# A nanobody against a putative addiction module antidote protein

The starting design was a 122-residue nanobody (VHH) modelled on a putative addiction module antidote protein from Piscirickettsiaceae, or possibly one domain of it. All structures and binding effects here were predicted by evaluating computer-built interfaces; none was measured.

Target sequence: MKTKPYNPFDHLLNRDEISEYLTAAIEDDDPTVFITALGHVIRHKGVAATAKESGLNRESLYKFISGKTKPQWNTVSKLTHSMGVKLTASM

Starting nanobody: QVQLVESGGGLVQAGGSLRLSCAASGSPFTNYVMGWYRQAPGKQRELVAVIYLAVYTKYADSVEGRSTISSDNAKNTVYLQLSSLKPEDTAVYYCNAVYVEGNNLADDYGYWGQGTQVTVSS

Backbone model:
């Protein structure tokens, strides 16, 4: 039986859901979870658009979302700023 | 490559519960977006629940409050607990896994299991 392909990225998380996802990811004990989740959001929003908004070249973004590098905080900061993701701290 | 095998379906009376399991093999699925979908006869396949990186879940309105998706990374298994089952929940339930890697969006299409039948009698 043929079935229509389903891609979970076709059901885009809205801005509130993206915020909840990234919040849950950064609260995980494993710091790579947030980097991976941010990579998912970047791929969903589009690498070309993210490169323009952040000022990072596409090669650097592909390395970031590959999950095979340990990005510098400066890179993470540029990405979150350009995407409108506001990180807050509380104790 | 990943292979998915669903299990736990069957015939159950309305008001009952079932736990569906989806065992993944081939690769660890810690970086996967995992989901459960269902398709009733004559209807389109629809989302039931999705879990992102084991940290965030999203449910279809029709099952919110009556379902829980969870994962066990040590067993490479994702679960769907269904409760308060209704005849309308009768469908083939499919597991889906999408592995997300950064340099080629065309390789992002996921893997599907063959499905498990859930039948809810009145």
């Amino acid at each position: 039986m043929k079935t229509k392909p389903y891609n979970p990225f076709d059901h885009l998380l809205n801005r509130d859901e993206i915020s909840e996802y990234l919040t849950a990811a950064i609260e995980d004990d494993d710091p790579t979870v947030f980097i991976t989740a941010l990579g998912h959001v970047i791929r969903h929003k589009g690498v070309a658009a993210t490169a323009k908004e952040s000022g990072l070249n596409r090669e650097s973004l592909y390395k970031f979302i590959s999950g095979k590098t340990k990005p510098q905080w400066n890179t993470v900061s540029k990405l979150t700023h350009s995407m409108g993701v506001k990180l807050t701290a509380s104790m | 490559q990943v292979q998915l095998v669903e299990s736990g379906g069957g015939l159950v009376q309305a008001g009952g519960s079932l736990r569906l399991s989806c065992a993944a093999s081939g690769s660890p699925f810690t970086n996967y977006v995992m989901g459960w979908y269902r398709q009733a006869p004559g209807k389109q396949r629809e989302l039931v629940a999705v879990i992102y990186l084991a940290v965030y879940t999203k449910y279809a309105d029709s099952v919110e409050g009556r379902s829980t998706i969870s994962s066990d990374n040590a067993k490479n298994t994702v679960y769907l607990q269904l409760s308060s089952l209704k005849p309308e929940d009768t469908a083939v339930y499919y597991c889906n896994a999408v592995y997300v890697e950064g340099n080629n969006l065309a390789d992002d299409y996921g893997y599907w299991g063959q499905g498990t039948q859930v039948t809810v009698s009145s």

Numbering runs sequentially along each chain, without an antibody scheme, and residues belong to the nanobody unless marked as the target's.

CDR2 lay across the target's helices. L53 packed against target Y21, T36, A37 and H40, Y56 hydrogen-bonded to target E20, and K58 formed a salt bridge with target E17. CDR3 gathered around target R43, which paired with D108, while framework residues Y37 and W112 met Y6 in the target's N-terminal loop.

## CDR2 and CDR3 around target Y21 and R43

Relative to the starting design, Y52→L + V100→N + L105→E made mutant 1 a better predicted binder. The smaller residue at CDR2 position 52 kept target Y21 and traded target L13 for F9. In CDR3, two hydrophobic side chains that had lain against target R43 became polar and only grazed it. The pose shifted, adding backbone hydrogen bonds to target T3 and Y6 and a salt bridge from E101 to target K2. No substitution could be credited alone, and all three entered the current lead.

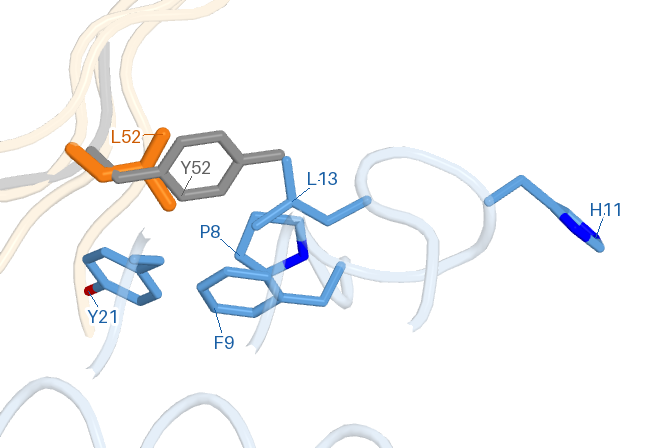
Y52→L near target F9, L13 and Y21, with the old side chain gray, the new one orange and target residues blue. Throughout, dashed lines are the polar contacts of just the one model drawn; the text goes by what most predictions agree on, which may be fewer bonds.

With L53→S + N103→E, mutant 2 was expected to bind about as well as the current lead, which stayed in place. Leucine had spanned target Y21, V33, T36, A37 and H40; serine reached only Y21, but hydrogen-bonded to it. E103 in CDR3 brushed target K63 and K68, where asparagine had made no steady contact. These polar contacts may have offset the lost packing.

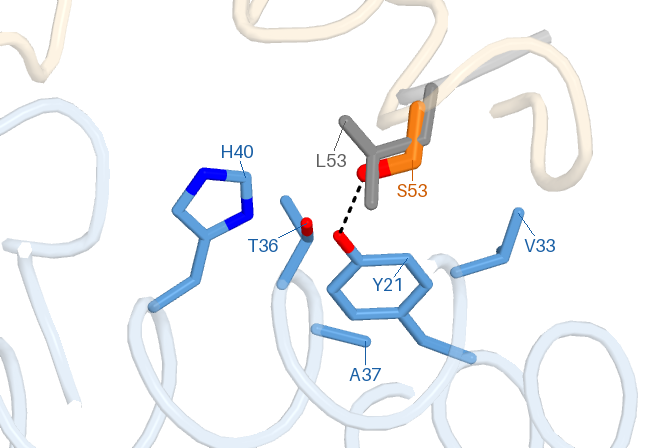
L53→S among target Y21, V33, T36, A37 and H40.

Mutant 3 carried Y99→P + G110→D in CDR3, and its predicted affinity increased. Tyrosine had no steady partner, whereas the proline's backbone hydrogen-bonded to target R43. D110 exchanged glycine's backbone bonds to target T3 for packing and a hydrogen bond with target Y6, and the pose shifted again. Both substitutions restrict backbone freedom, which may have steadied the loop. This became the current lead.

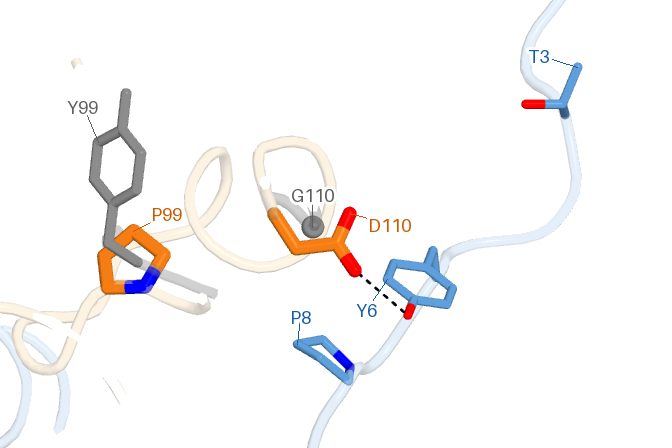
Y99→P + G110→D, with target T3, Y6 and P8.

L53→F + K58→L modified CDR2 in mutant 4, and modelled affinity fell sharply. No reliable pose emerged, so only the old contacts offered clues. Phenylalanine may have been too bulky for the leucine's site, and L58 could reproduce neither lysine's salt bridge to target E17 nor its hydrogen bond to the backbone of target L12.

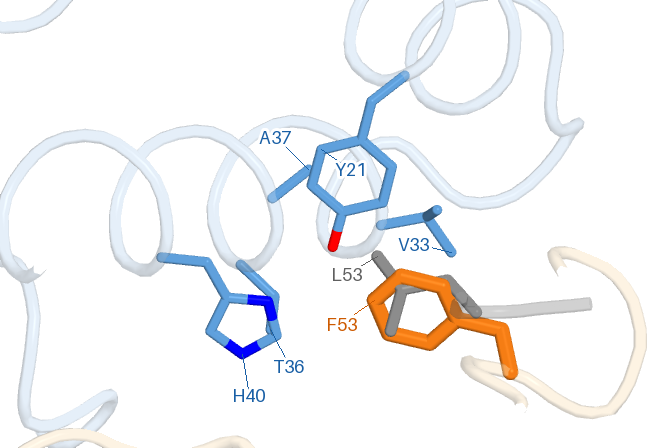
L53→F, with target Y21, V33, T36, A37 and H40.

In the computational screen, N100→S + E101→K (mutant 5) was predicted to weaken binding. Serine kept the backbone hydrogen bonds to target H40 and R43 but lost asparagine's packing on target T36. K101 touched target T36 and G67 instead of S66. These modest changes did not clearly explain the decline.

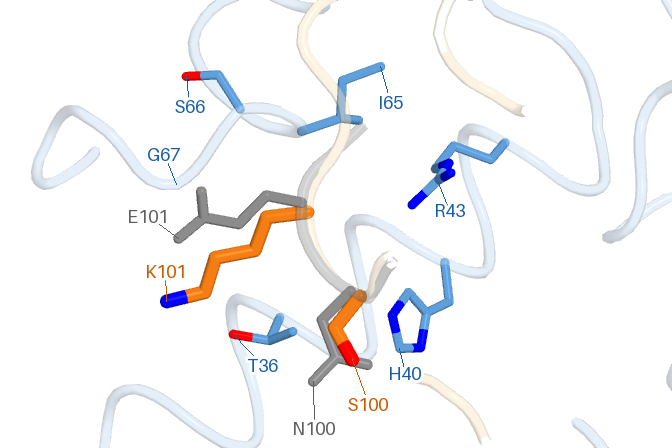
N100→S + E101→K near target T36, H40, R43, S66 and G67.

Compared with the current lead, L53→S + N103→E + D108→F made mutant 6 a poorer predicted binder. E103 gained a salt bridge to target K68, and F108 packed on target R43 and I65, where aspartate had only skimmed target Y6. Serine again kept just target Y21. The first two substitutions had been neutral in mutant 2, but on an earlier lead, so F108 could not be blamed with certainty.

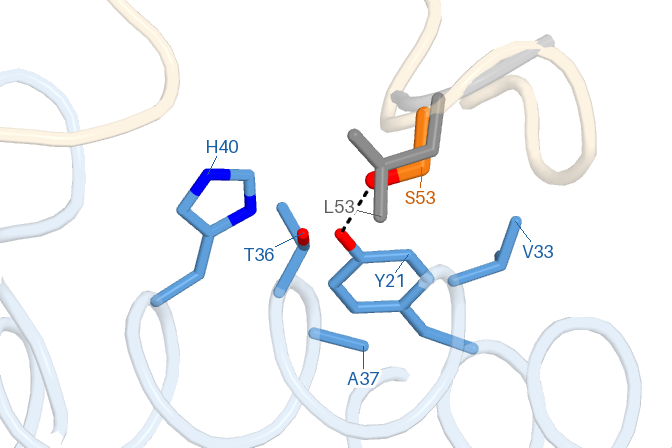
L53→S beside target Y21, V33, T36, A37 and H40.

## CDR3 and the target's loops

When N104→D + D110→M were introduced in mutant 7, predicted binding stayed about the same. D104 loosened its contact with target Y62. Methionine gave up the hydrogen bond to target Y6, but packed on target P5 and P8 and made a backbone bond with target T3, while W112 gained hydrogen bonds nearby. One grip on the N-terminal loop seemed to replace another, and the current lead was kept.

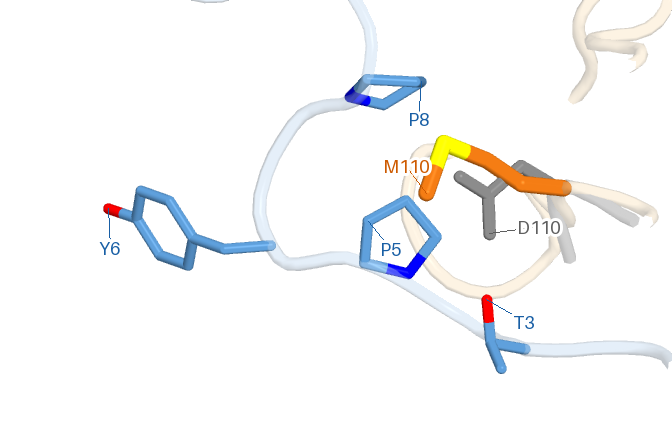
D110→M near target T3, P5, Y6 and P8.

Mutant 8 combined L53→S + V98→I + E101→R, and its computed affinity dropped steeply. The nanobody adopted a different pose, with R101 leaving target S66 for salt bridges to target D28 and D30. S53 lost the leucine's whole patch, and I98 held target P8 but not F9. The new charge pairs apparently could not repay the lost packing.

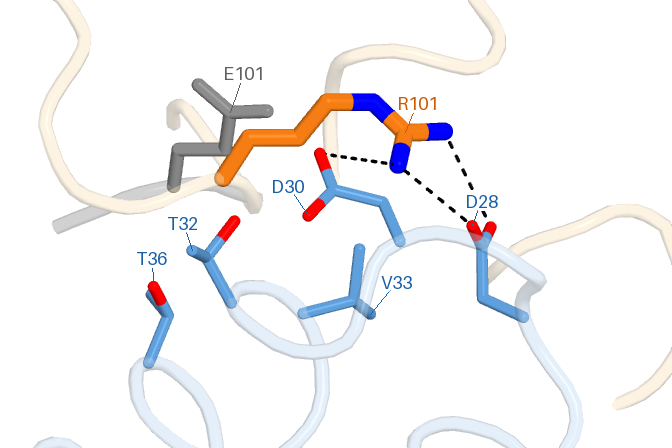
E101→R near target D28, D30 and V33, with the old binder laid onto the new pose.

Through N100→T + D110→G, mutant 9 lost much of its predicted affinity. Threonine packed on target H40 without the backbone hydrogen bonds to target H40 and R43, and the restored glycine made no lasting contact. The pose shifted, and V98 lost target F9. Releasing two attachment points together probably loosened CDR3.

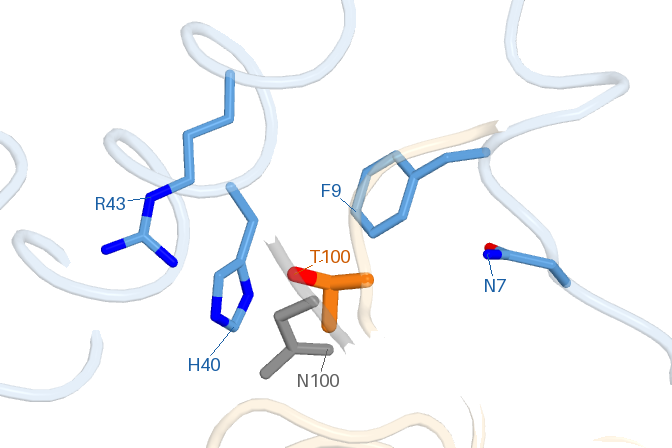
N100→T near target F9, H40 and R43, with the old binder overlaid on the new pose.

The screen predicted weaker binding for N100→L + D107→L (mutant 10). L100 packed on target F9 and H40 but lacked the backbone hydrogen bonds, and L107 replaced an unengaged aspartate while scarcely reaching target Y6 and R43. Added hydrophobic surface seemed a poor exchange for the polar attachment.

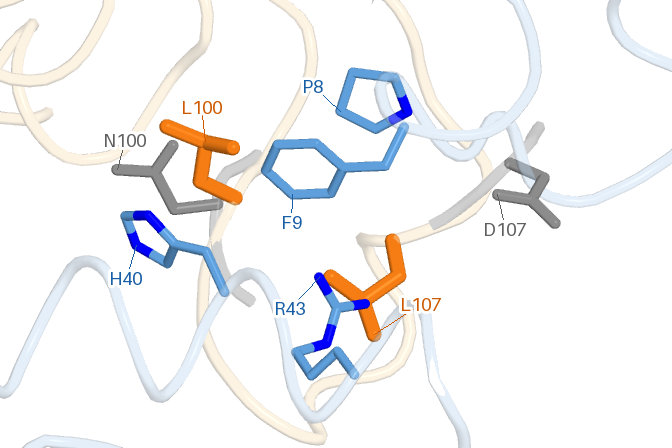
N100→L + D107→L near target F9, H40 and R43, with the old binder placed on the new pose.

Against the current lead, L53→D + E101→Q + N104→V made mutant 11 a far poorer predicted binder. D53 hydrogen-bonded to target Y21 but abandoned the packing. Q101 still met target S66, and V104 moved from target Y62 to R43 and I65. Putting a charge into the largely nonpolar site at position 53 was a plausible cost.

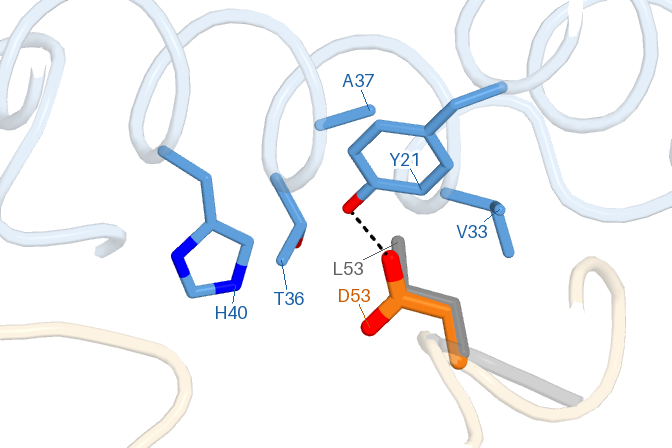
L53→D among target Y21, V33, T36, A37 and H40.

With V98→I + E101→R, mutant 12 was expected to bind more strongly, and it became the current lead. Isoleucine kept target P8 and F9, perhaps filling the space better with its extra carbon. Arginine extended from target S66 to G67, and D110 gained target P8. Mutant 8 had differed only by also carrying L53→S, so serine accounted for the large predicted loss in that background.

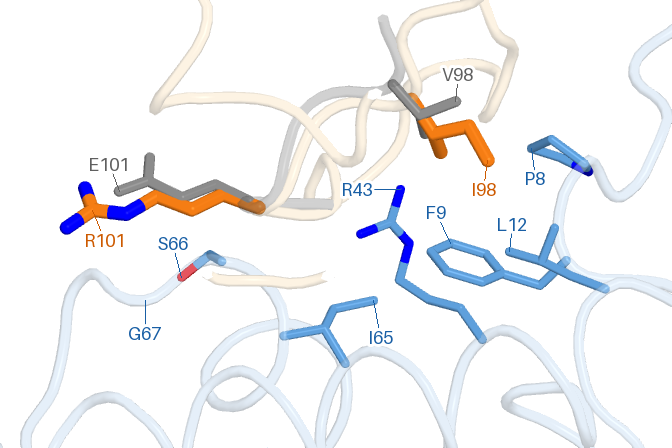
V98→I + E101→R, with target P8, F9, S66 and G67.

## CDR2 and the helix bearing target E17, E20 and Y21

Mutant 13 carried Y56→K + N100→D + D110→V, and predicted affinity decreased greatly, with no dependable pose. The old residues had hydrogen-bonded to target E20, to H40 and R43, and to Y6, respectively. Lysine might seem suited to target E17 and E20, but it lacks tyrosine's broad packing surface. With three sites disturbed, the cause remained open.

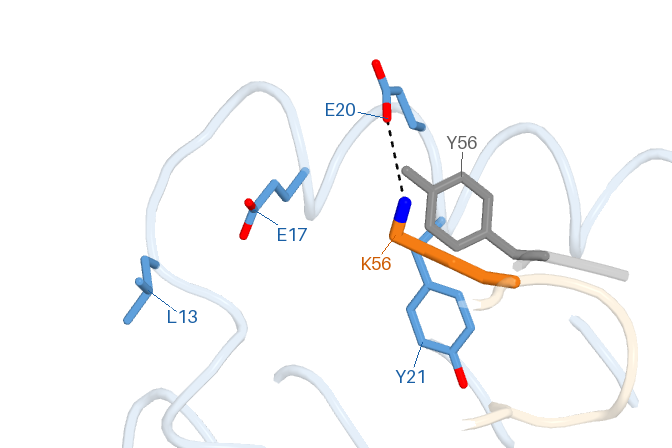
Y56→K, with target L13, E17, E20 and Y21.

K58→R + G102→H + Y109→Q modified mutant 14, whose modelled affinity plunged. Again no trustworthy pose was found. Arginine preserved the charge that had paired with target E17, and Y109 had hardly touched target P8. G102 had made a backbone hydrogen bond with target I65, a close approach that histidine might obstruct, though this was not tested alone.

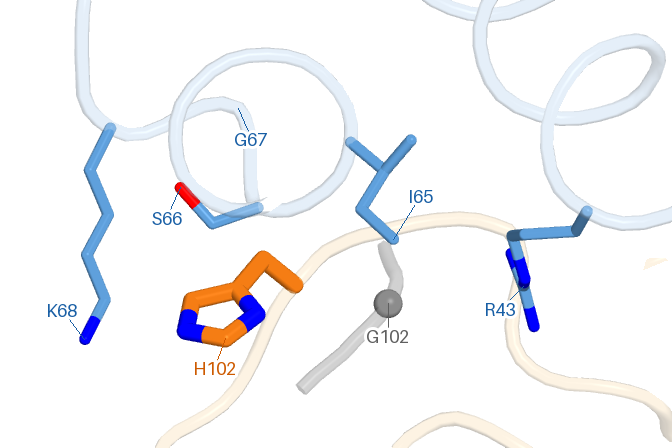
G102→H near target R43, I65 and S66, with the variant laid onto the earlier design's pose.

In the screen, L52→F + L53→T + N100→V (mutant 15) was predicted to weaken binding severely. The pose shifted, and F52 left target L13 to take up target A24, A25 and V33, while T53 only grazed target A24. Positions 99, 100 and 102 all lost their backbone hydrogen bonds, suggesting that both loops had slipped from their seats.

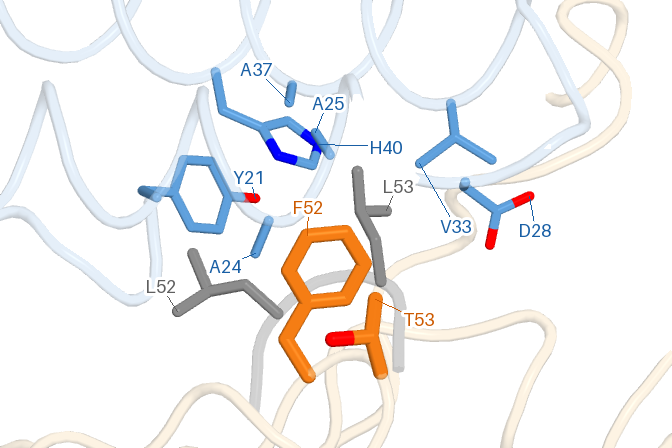
L52→F + L53→T near target Y21, A24, A25 and V33.

Relative to the current lead, Y56→L + N104→H + D108→E made mutant 16 a much poorer predicted binder. In a different pose, L56 retained only target E17, having no hydroxyl to offer target E20. H104 lost asparagine's faint contacts around target Y62. E108 met target K2 instead of pairing with target R43, so keeping the charge had not kept the salt bridge.

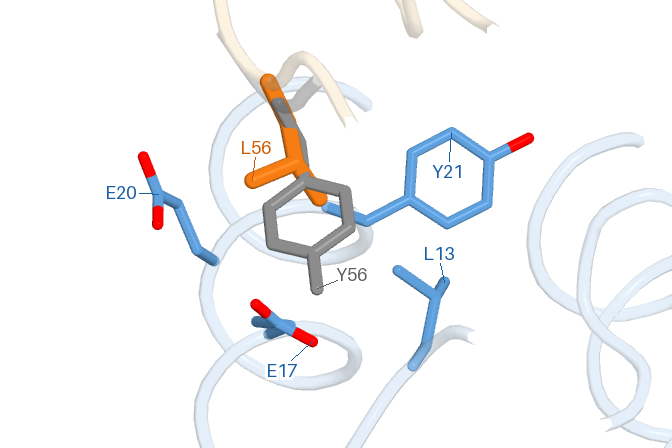
Y56→L near target E17, E20 and Y21, with the old binder laid onto the new pose.

When Y56→H + K58→P were introduced in mutant 17, binding was expected to weaken greatly. Histidine made only glancing contact with target E17 and E20, and proline packed on target L12 without lysine's hydrogen bond or salt bridge. As the pose shifted, L53 lost target T36, A37 and H40, suggesting that these polar contacts had helped seat it.

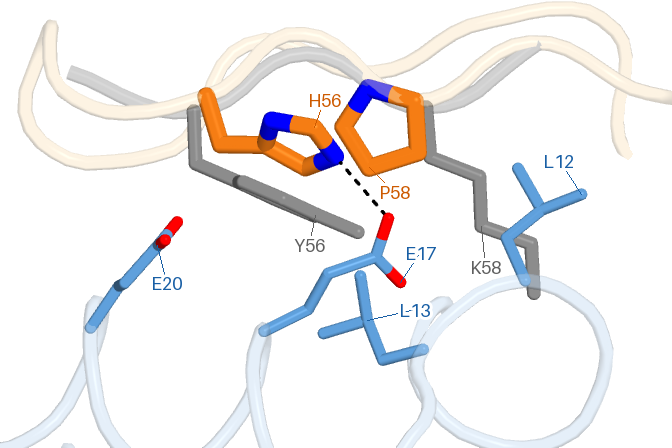
Y56→H + K58→P near target L12, E17 and E20, with the old binder overlaid on the new pose.

Mutant 18 paired L53→F + Y56→N, and its computed affinity fell far below the current lead's. The pose was different: phenylalanine kept target Y21 and V33 but lay on target A24 and A25 instead of T36, A37 and H40. Asparagine was seemingly too short to replace tyrosine, barely reaching target E20.

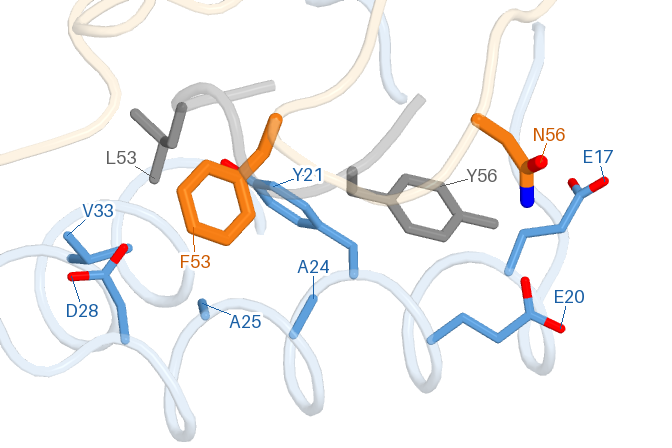
L53→F + Y56→N near target E20, Y21, A24, A25 and V33.

## The interface as a whole

The best design was mutant 12, carrying Y52→L + V98→I + Y99→P + V100→N + E101→R + L105→E + G110→D. It was predicted to bind far better than the starting design, with a confidently modelled interface.

Final nanobody: QVQLVESGGGLVQAGGSLRLSCAASGSPFTNYVMGWYRQAPGKQRELVAVILLAVYTKYADSVEGRSTISSDNAKNTVYLQLSSLKPEDTAVYYCNAIPNRGNNEADDYDYWGQGTQVTVSS

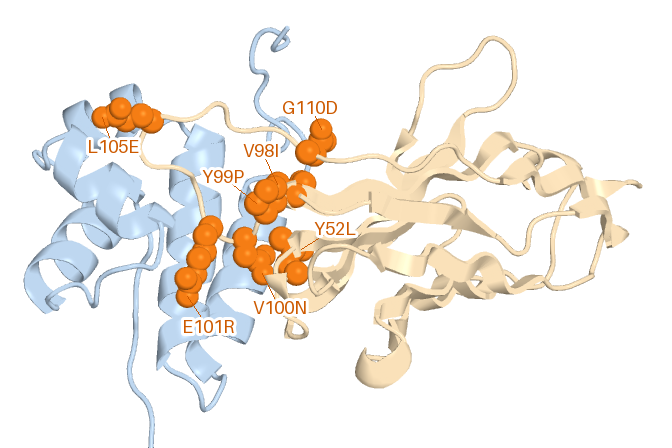
The final complex, with the target pale blue, the binder pale orange and side chains that differ from the start as orange spheres.

In CDR2, the predictions favored leucine at 52 against target L13 and Y21, and leucine at 53 across target Y21, V33, T36, A37 and H40, with V55 packing alongside. They also favored tyrosine at 56, to pack and hydrogen-bond with target E20, and lysine at 58, to pair with target E17.

In CDR3, they favored a branched hydrophobic residue at 98 on target P8 and F9, followed by P99, N100, R101 and G102, a stretch making backbone hydrogen bonds to target H40, R43 and I65. D108 supplied a negative charge for target R43. At 110, aspartate held the target's N-terminal loop, and methionine also appeared acceptable.

The predictions argued against replacing Y56, K58 or N100, although each was only changed in combination. They also disfavored aromatic, charged or small polar residues at 53, where serine was tolerated just once, on an early lead. New salt bridges or hydrophobic contacts were not enough when they came at the expense of the established packing and backbone hydrogen bonds.